# Redesigning an antibody Fv against a ferredoxin, round by round

Target, a ferredoxin from Candidatus Pacearchaeota: MAKVKVGDNSLEVSDGDSLKESCESLGVLFACEEGVCGTCEVKVLSGGNNLTPPTDAEKTFGVDIKGGKRLACQCCLKKGNVDLEYNPYG

Starting design, with VH and VL each numbered sequentially from its first residue: VH: EVKLVESGGGLVQPGGSRKLSCAASGFTFSDYFMAWVRQAPGKGPEWVAFIRPNGNYAYYADTVTGRFTISRENAKNTLYLEMSSLRSEDTAMYYCARNLLKGGKFIAFAYWGQGTSVTVSS VL: DVVMTQTPLSLPVSLGDQASISCRSSQSFPNKYALMFLHWYLQKPGQSPKLLIYKLSERFSGVPDRFSGSGSGTDFTLKISRVEAEDLGVYFCSQFVKMPITFGGGTKLEIK

Every structure and every outcome below was computed by a structure prediction model; nothing was measured at the bench.

## Round 1

The edit was isoleucine in place of VH Leu101, in CDR-H3. The leucine packed against the target's Tyr89, putting a greasy side chain on an aromatic ring.

With isoleucine there, the design was less likely to bind, by the model. No trustworthy pose came with the prediction, so the new contacts cannot be described. Isoleucine is as hydrophobic as leucine but branches closer to the backbone, so a poorer fit against Tyr89 is a reasonable inference.

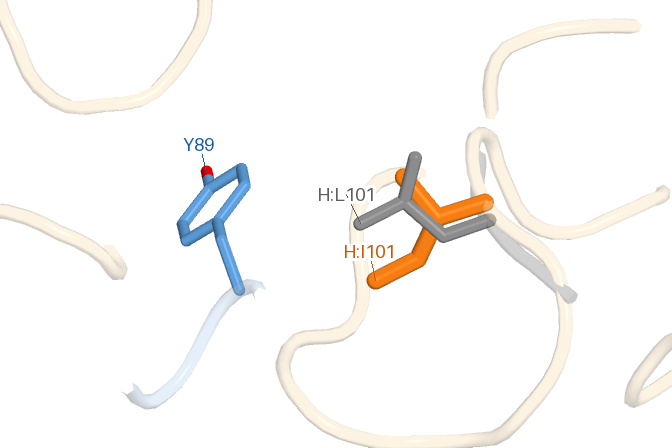
VH Leu101 (gray) and its isoleucine replacement (orange) near target Tyr89 (blue), with the variant laid onto the earlier design's pose. Here and below, any dashes link polar atoms that lie close in one sampled model; a bond that most other predictions lack is treated as absent in the text.

## Round 2

The running best was still the starting design. This edit put isoleucine in place of VH Leu100, the neighboring CDR-H3 residue, which only grazed the target's Tyr89.

By the model, this version too was less likely to bind than the running best. Its pose was too uncertain to read. The old contact was slight, so it explains little; the changed side-chain shape may have mattered to the loop itself.

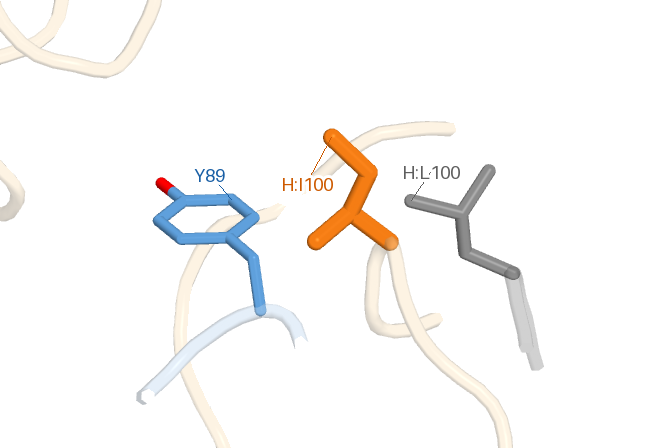
Isoleucine in place of VH Leu100, with target Tyr89 drawn.

## Round 3

Two edits were made together: glycine in place of VH Asn56, in CDR-H2, and serine in place of VL Val97, in CDR-L3. The Asn56 side chain hydrogen-bonded to the backbone of the target's Thr60. Val97 came only marginally close to the target's Ala31.

The model rated the pair less likely to bind, and the starting design stayed the running best. No dependable pose was available. Glycine has no side chain with which to make the Thr60 hydrogen bond, a probable part of the loss, though the serine was never tested apart from it.

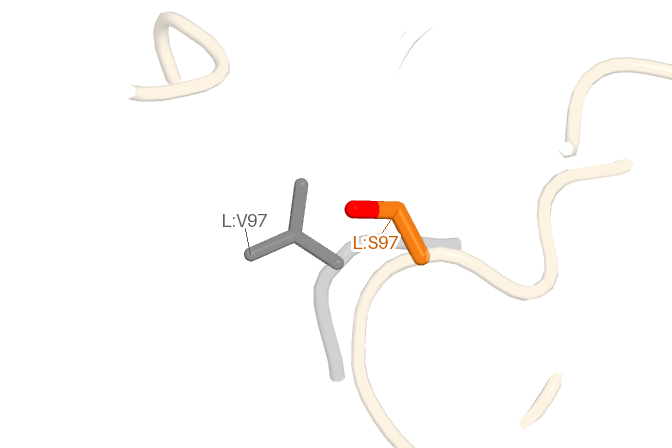
Serine in place of VL Val97, with no target residue close enough to be drawn.

## Round 4

The next edits were tyrosine in place of VH Gly104, in CDR-H3, and valine in place of VL Asn31, in CDR-L1. Gly104 sat at the edge of contact with the target's Cys37 and Gly38. The Asn31 side chain hydrogen-bonded to the backbone of the target's Gly27.

Together they made a design less likely to bind than the running best, by the model. The predicted arrangement was not firm enough to show what replaced the old contacts. Valine's side chain cannot hydrogen-bond as asparagine's can, which may have contributed, but the effect of the large tyrosine cannot be separated from it.

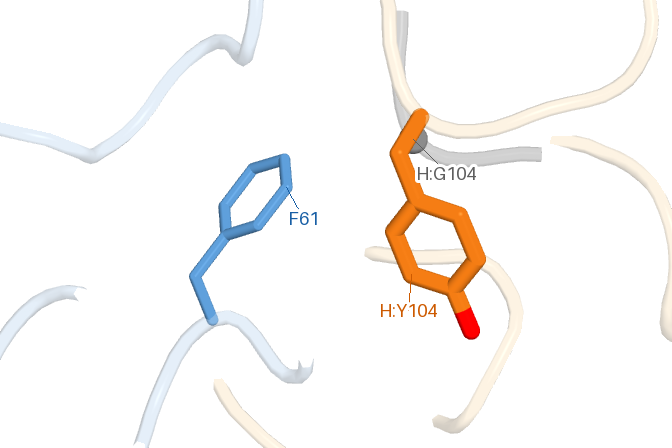
Tyrosine in place of VH Gly104, with target Phe61 drawn.

## Round 5

Here isoleucine took the place of VL Tyr54, a framework residue, and valine the place of VL Lys55, next to it in CDR-L2. Both original side chains packed against the target's Tyr89.

Less likely to bind, by the model: the running best did not change. Again the pose could not be trusted. Both replacements are smaller, so the likely cost was surface lost against the Tyr89 ring, with no way to divide it between the two positions.

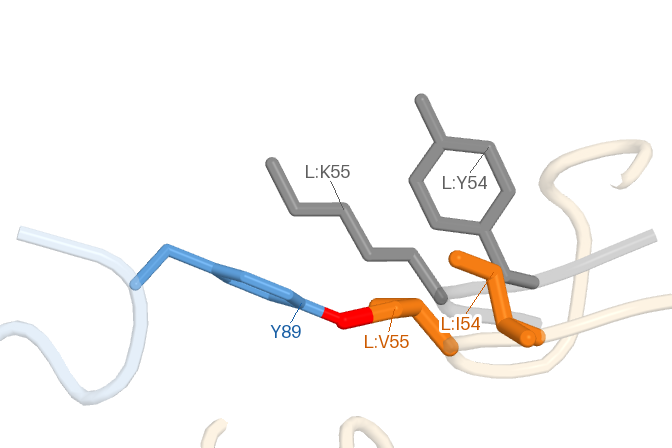
Valine in place of VL Lys55 and isoleucine in place of VL Tyr54, with target Tyr89 drawn.

## Round 6

Serine replaced VH Arg52, in CDR-H2, and aspartate replaced VL Tyr33, in CDR-L1. Arg52 packed on the target's Phe61, and its side chain hydrogen-bonded to that residue's backbone. Tyr33 packed on four target residues: Gly27, Leu29, Tyr86 and Pro88.

The model judged this double edit less likely to bind than the running best, and gave no pose clear enough to interpret. Aspartate is small and charged, a poor substitute for an aromatic ring among largely hydrophobic neighbors. That is an inference, and the shortened side chain at 52 may have hurt as well.

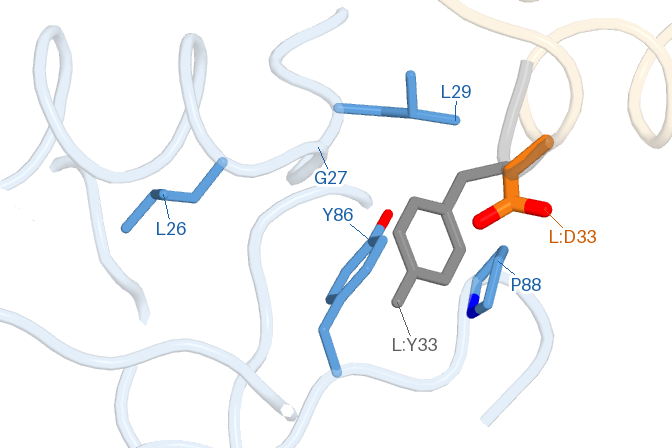
Aspartate in place of VL Tyr33, with target Leu26, Gly27, Leu29, Tyr86 and Pro88 drawn.

## Round 7

Three edits came together: tyrosine in place of VH Phe33, in CDR-H1; isoleucine in place of VH Leu101, the edit of round 1; and tyrosine in place of VL Phe96, in CDR-L3. Phe33 skimmed the target's Val36 and Cys37, Leu101 packed on Tyr89, and Phe96 packed on Ala31 and Cys37.

This design was more likely to bind, by the model, and became the running best. Tyr33 of VH now lightly touched Phe61, and Ile101 only brushed Tyr89. Tyr96 packed on Ala31 and Thr39. Elsewhere, the side chain of VH Tyr59 gained a hydrogen bond to the backbone of Val36 and packing on Cys37, while VH Lys105 lost its packing on Gly38. The two new tyrosines add polar hydroxyls while keeping their rings, which may have helped, but the credit cannot be assigned to any one edit.

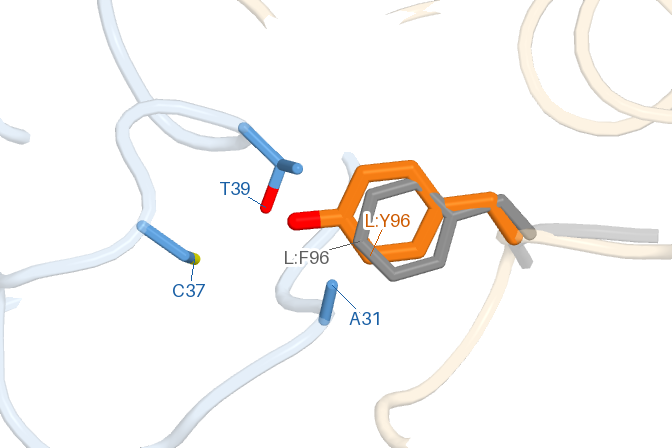
Tyrosine in place of VL Phe96, with target Ala31, Cys37 and Thr39 drawn.

## Round 8

Starting from the round 7 design, lysine replaced VH Arg52, methionine replaced VH Tyr57 (also in CDR-H2), and leucine replaced VL Lys55. Arg52 now packed on the target's Phe61, and its side chain hydrogen-bonded to the backbones of Val36 and Thr60. Tyr57 packed on Val36, and Lys55 on Tyr89.

The result was much less likely to bind, by the model, so the round 7 design was kept. No reliable pose shows what the new residues did. Lysine keeps arginine's positive charge but has fewer groups for hydrogen bonding, one plausible source of loss among three edits.

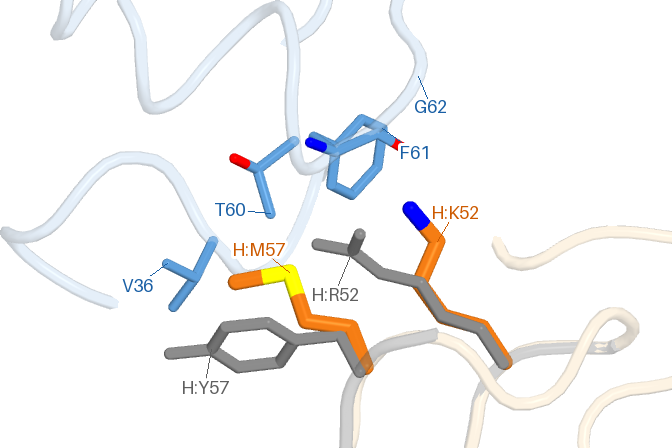
Lysine in place of VH Arg52 and methionine in place of VH Tyr57, with target Val36, Thr60, Phe61 and Gly62 drawn and the variant laid onto the earlier design's pose.

## Round 9

All three edits were in VL: tyrosine in place of Asn31, arginine in place of Tyr54, and asparagine in place of Met99, in CDR-L3. Asn31 packed on the target's Gly27, and its side chain hydrogen-bonded to that residue's backbone. Tyr54 packed on Tyr89. Met99 shared a backbone-to-backbone hydrogen bond with Ala31.

By the model, the triple edit was much less likely to bind than the running best. The new contacts remained unresolved. Swapping the aromatic Tyr54 for a charged arginine may have weakened the contact with Tyr89, but the three effects cannot be told apart.

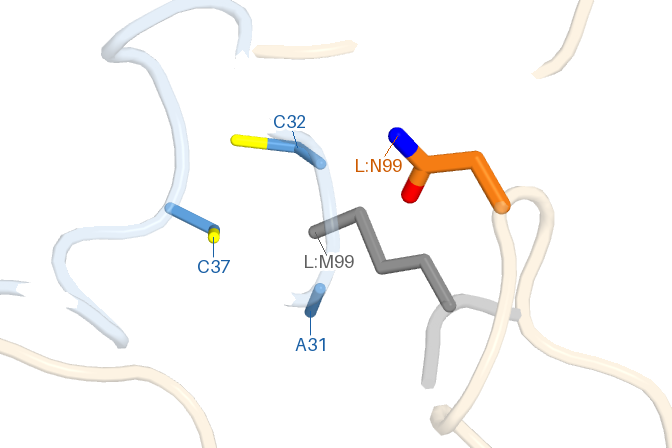
Asparagine in place of VL Met99, with target Ala31, Cys32 and Cys37 drawn.

## Round 10

Leucine was put back in place of VH Ile101, and glutamate went in place of VL Met36, in CDR-L1. Ile101 just reached the target's Tyr89. Met36 packed on Pro88 and Tyr89, and its backbone hydrogen-bonded to Tyr89.

The model considered this design less likely to bind, leaving the running best in place. This time the pose was readable. Leu101 touched Tyr89 as lightly as before. Glu36 kept the backbone hydrogen bond and the packing on Tyr89 but lost Pro88. VH Lys105 gave up its salt bridge and packing with Glu41, gaining packing on Gly38 and a side-chain hydrogen bond to the backbone of Pro88. A charged glutamate probably suits this hydrophobic spot less well than methionine.

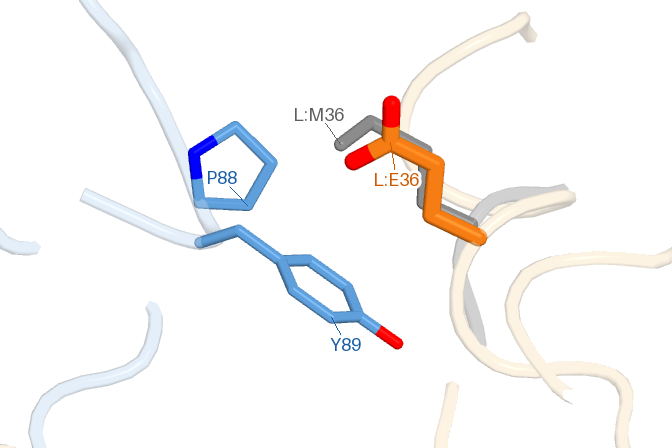
Glutamate in place of VL Met36, with target Pro88 and Tyr89 drawn.

## Round 11

A single edit put lysine in place of VL Asn31, which still packed on the target's Gly27 and hydrogen-bonded through its side chain to the backbone there.

It was much less likely to bind, by the model, and here the drop belongs to one residue. The pose was too doubtful to show where the lysine went. Lysine is longer and charged, so this position may favor a small, neutral polar side chain.

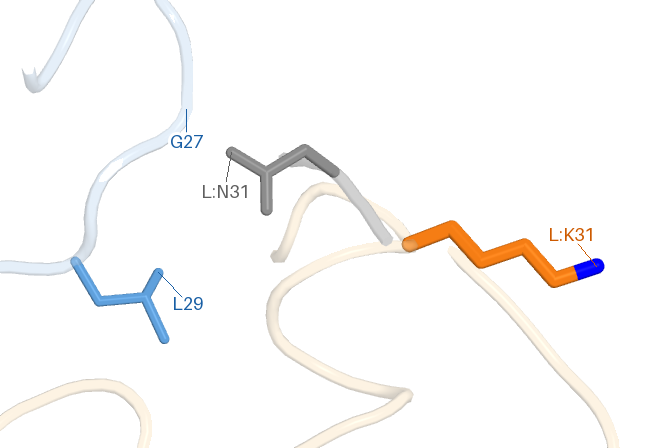
Lysine in place of VL Asn31, with target Gly27 and Leu29 drawn and the variant laid onto the earlier design's pose.

## Round 12

Two more VL edits followed: methionine in place of Phe37, in CDR-L1, and proline in place of Ile101, in CDR-L3. Phe37 packed on the target's Leu29, Pro88 and Tyr89. This Ile101, not to be confused with the VH residue of the same number, had no lasting contact with the target.

The pair was more likely to bind, by the model, and replaced the round 7 design as the running best. Met37 kept Leu29 and Pro88 but not Tyr89, and Pro101 still touched nothing. In VH, the Asn56 side chain gained a hydrogen bond to the backbone of Phe61, Tyr57 gained packing on Phe61, and Leu100 now packed on Tyr89. Lost were Arg52's hydrogen bond to Val36, Lys105's salt bridge with Glu41 and VL Asn31's hydrogen bond to Gly27. Methionine is flexible and still hydrophobic, so it can plausibly serve here, but neither edit was tested alone.

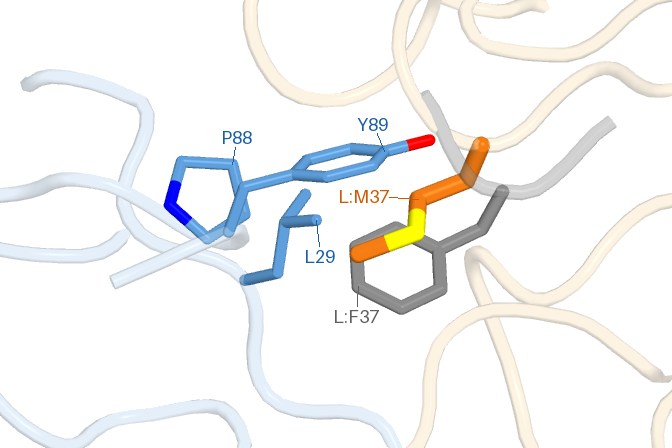
Methionine in place of VL Phe37, with target Leu29, Pro88 and Tyr89 drawn.

## Round 13

Phenylalanine went back in place of VL Tyr96, which packed on the target's Ala31 and Thr39.

By the model, this design was about as likely to bind as the running best, which stayed as it was. Phe96 packed on the same two residues, and VL Met99 gained packing on Cys32. The ring seems to do most of the work here, with the hydroxyl adding little.

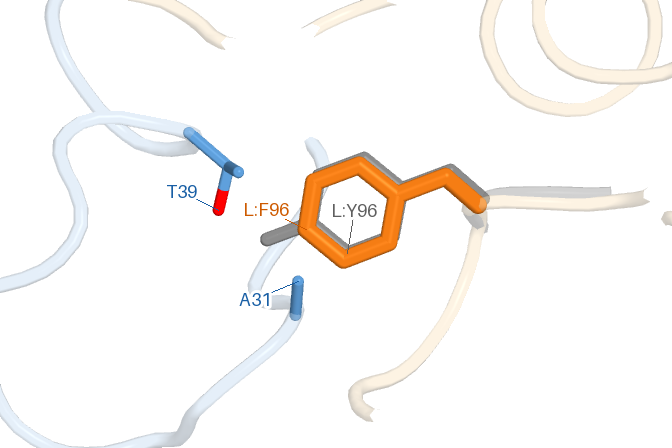
Phenylalanine in place of VL Tyr96, with target Ala31 and Thr39 drawn.

## Round 14

Tyrosine replaced VH Arg52, phenylalanine again replaced VL Tyr96, and leucine replaced VL Val97. Arg52 packed on the target's Phe61, with a side-chain hydrogen bond to its backbone. Tyr96 packed on Ala31 and Thr39, while Val97 lay just within reach of Leu29, Phe30 and Ala31.

This combination was much less likely to bind, by the model. Tyr52 still packed on Phe61 but made no hydrogen bond, and nearby VH Asn56 lost its bonds to the backbones of Thr60 and Phe61. Phe96 kept only Ala31, and Leu97 stayed marginal. Lys105 regained its salt bridge with Glu41, and Met99 packed on Ala31 and Cys32. The lost hydrogen bonds are the likeliest cause, since phenylalanine at 96 had been nearly neutral alone; the leucine's share is unknown.

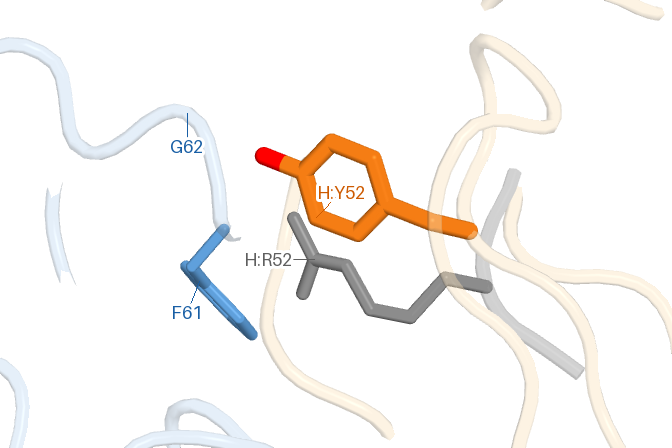
Tyrosine in place of VH Arg52, with target Phe61 and Gly62 drawn.

## Round 15

Tyrosine again replaced VH Arg52, this time with arginine in place of VH Tyr57. Arg52's contacts with Phe61 were unchanged from the last round, and Tyr57 packed on the target's Val36, Thr60 and Phe61.

The model made this design less likely to bind than the running best. Tyr52 packed on Phe61 without a hydrogen bond, Arg57 merely brushed Val36, and Asn56 again lost both of its bonds. VL Asn31 regained its hydrogen bond to Gly27. Trading an aromatic ring for a charged chain at 57 probably cost packing, alongside the change at 52.

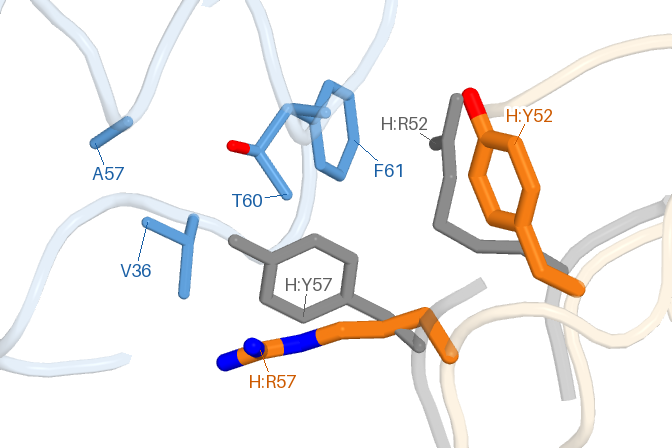
Arginine in place of VH Tyr57 and tyrosine in place of VH Arg52, with target Val36, Ala57, Thr60 and Phe61 drawn.

## Round 16

Aspartate took the place of VH Pro53, in CDR-H2, a residue with no steady contact with the target.

The edited design was more likely to bind, by the model, and became the running best. Asp53 itself still touched nothing. Elsewhere, Lys105 formed its salt bridge with Glu41, VL Lys98 formed one with Glu33, and Met99 packed on Cys32. Asn56 lost its bond to Phe61, and Lys105 lost a hydrogen bond to the backbone of Glu41 and its packing on Pro88. How a residue outside the interface led to this is not explained by the contacts.

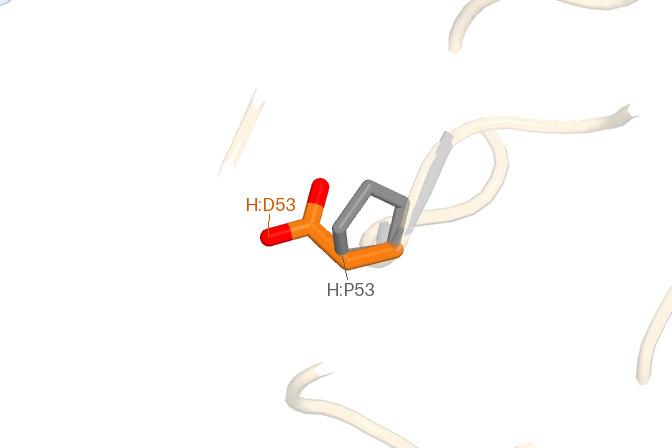
Aspartate in place of VH Pro53, with no target residue close enough to be drawn.

## The final design

The round 16 design finished as the overall best, much more likely to bind than the starting design, by the model, with a confidently predicted interface.

Final design, VH and VL: VH: EVKLVESGGGLVQPGGSRKLSCAASGFTFSDYYMAWVRQAPGKGPEWVAFIRDNGNYAYYADTVTGRFTISRENAKNTLYLEMSSLRSEDTAMYYCARNLIKGGKFIAFAYWGQGTSVTVSS VL: DVVMTQTPLSLPVSLGDQASISCRSSQSFPNKYALMMLHWYLQKPGQSPKLLIYKLSERFSGVPDRFSGSGSGTDFTLKISRVEAEDLGVYFCSQYVKMPPTFGGGTKLEIK

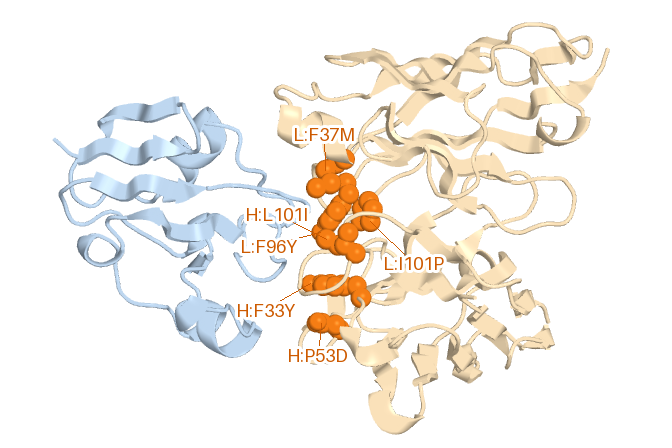
The whole final complex, with the target in pale blue, the binder in pale orange, and the side chains that differ from the start as orange spheres.

## What this target wants from a binder

The predictions favor a hydrophobic and aromatic surface around the target's Tyr89 and Pro88. VL Tyr33, Met36, Tyr54 and Lys55 supply much of it, with VH Leu100, Ile101 and Ile107. Acidic replacements at VL 33 and 36 fared worse, as did every change tried at 54 and 55, though always in company. VH 101 depends on context: isoleucine lost alone but was carried forward in a winning combination. At VL 37, methionine is acceptable.

Around Val36, Thr60 and Phe61, the predictions favor arginine at VH 52, an aromatic tyrosine at 57 and asparagine at 56. Serine, lysine and tyrosine at 52 all appeared in losing designs, but never alone. Near Gly27, asparagine at VL 31 is the safest choice; lysine there failed badly by itself. An aromatic ring suits VL 96, with or without its hydroxyl.

The target's Glu24, Glu33 and Glu41 offer partners for lysines at VL 98 and VH 105, although neither lysine was itself tested. What to avoid, by these predictions, is charge placed against the Tyr89 and Pro88 surface, and loss of the side chains that hydrogen-bond near Thr60 and Phe61. The gain from aspartate at VH 53 is a reminder that positions outside the interface can matter too, for reasons the contacts may not reveal.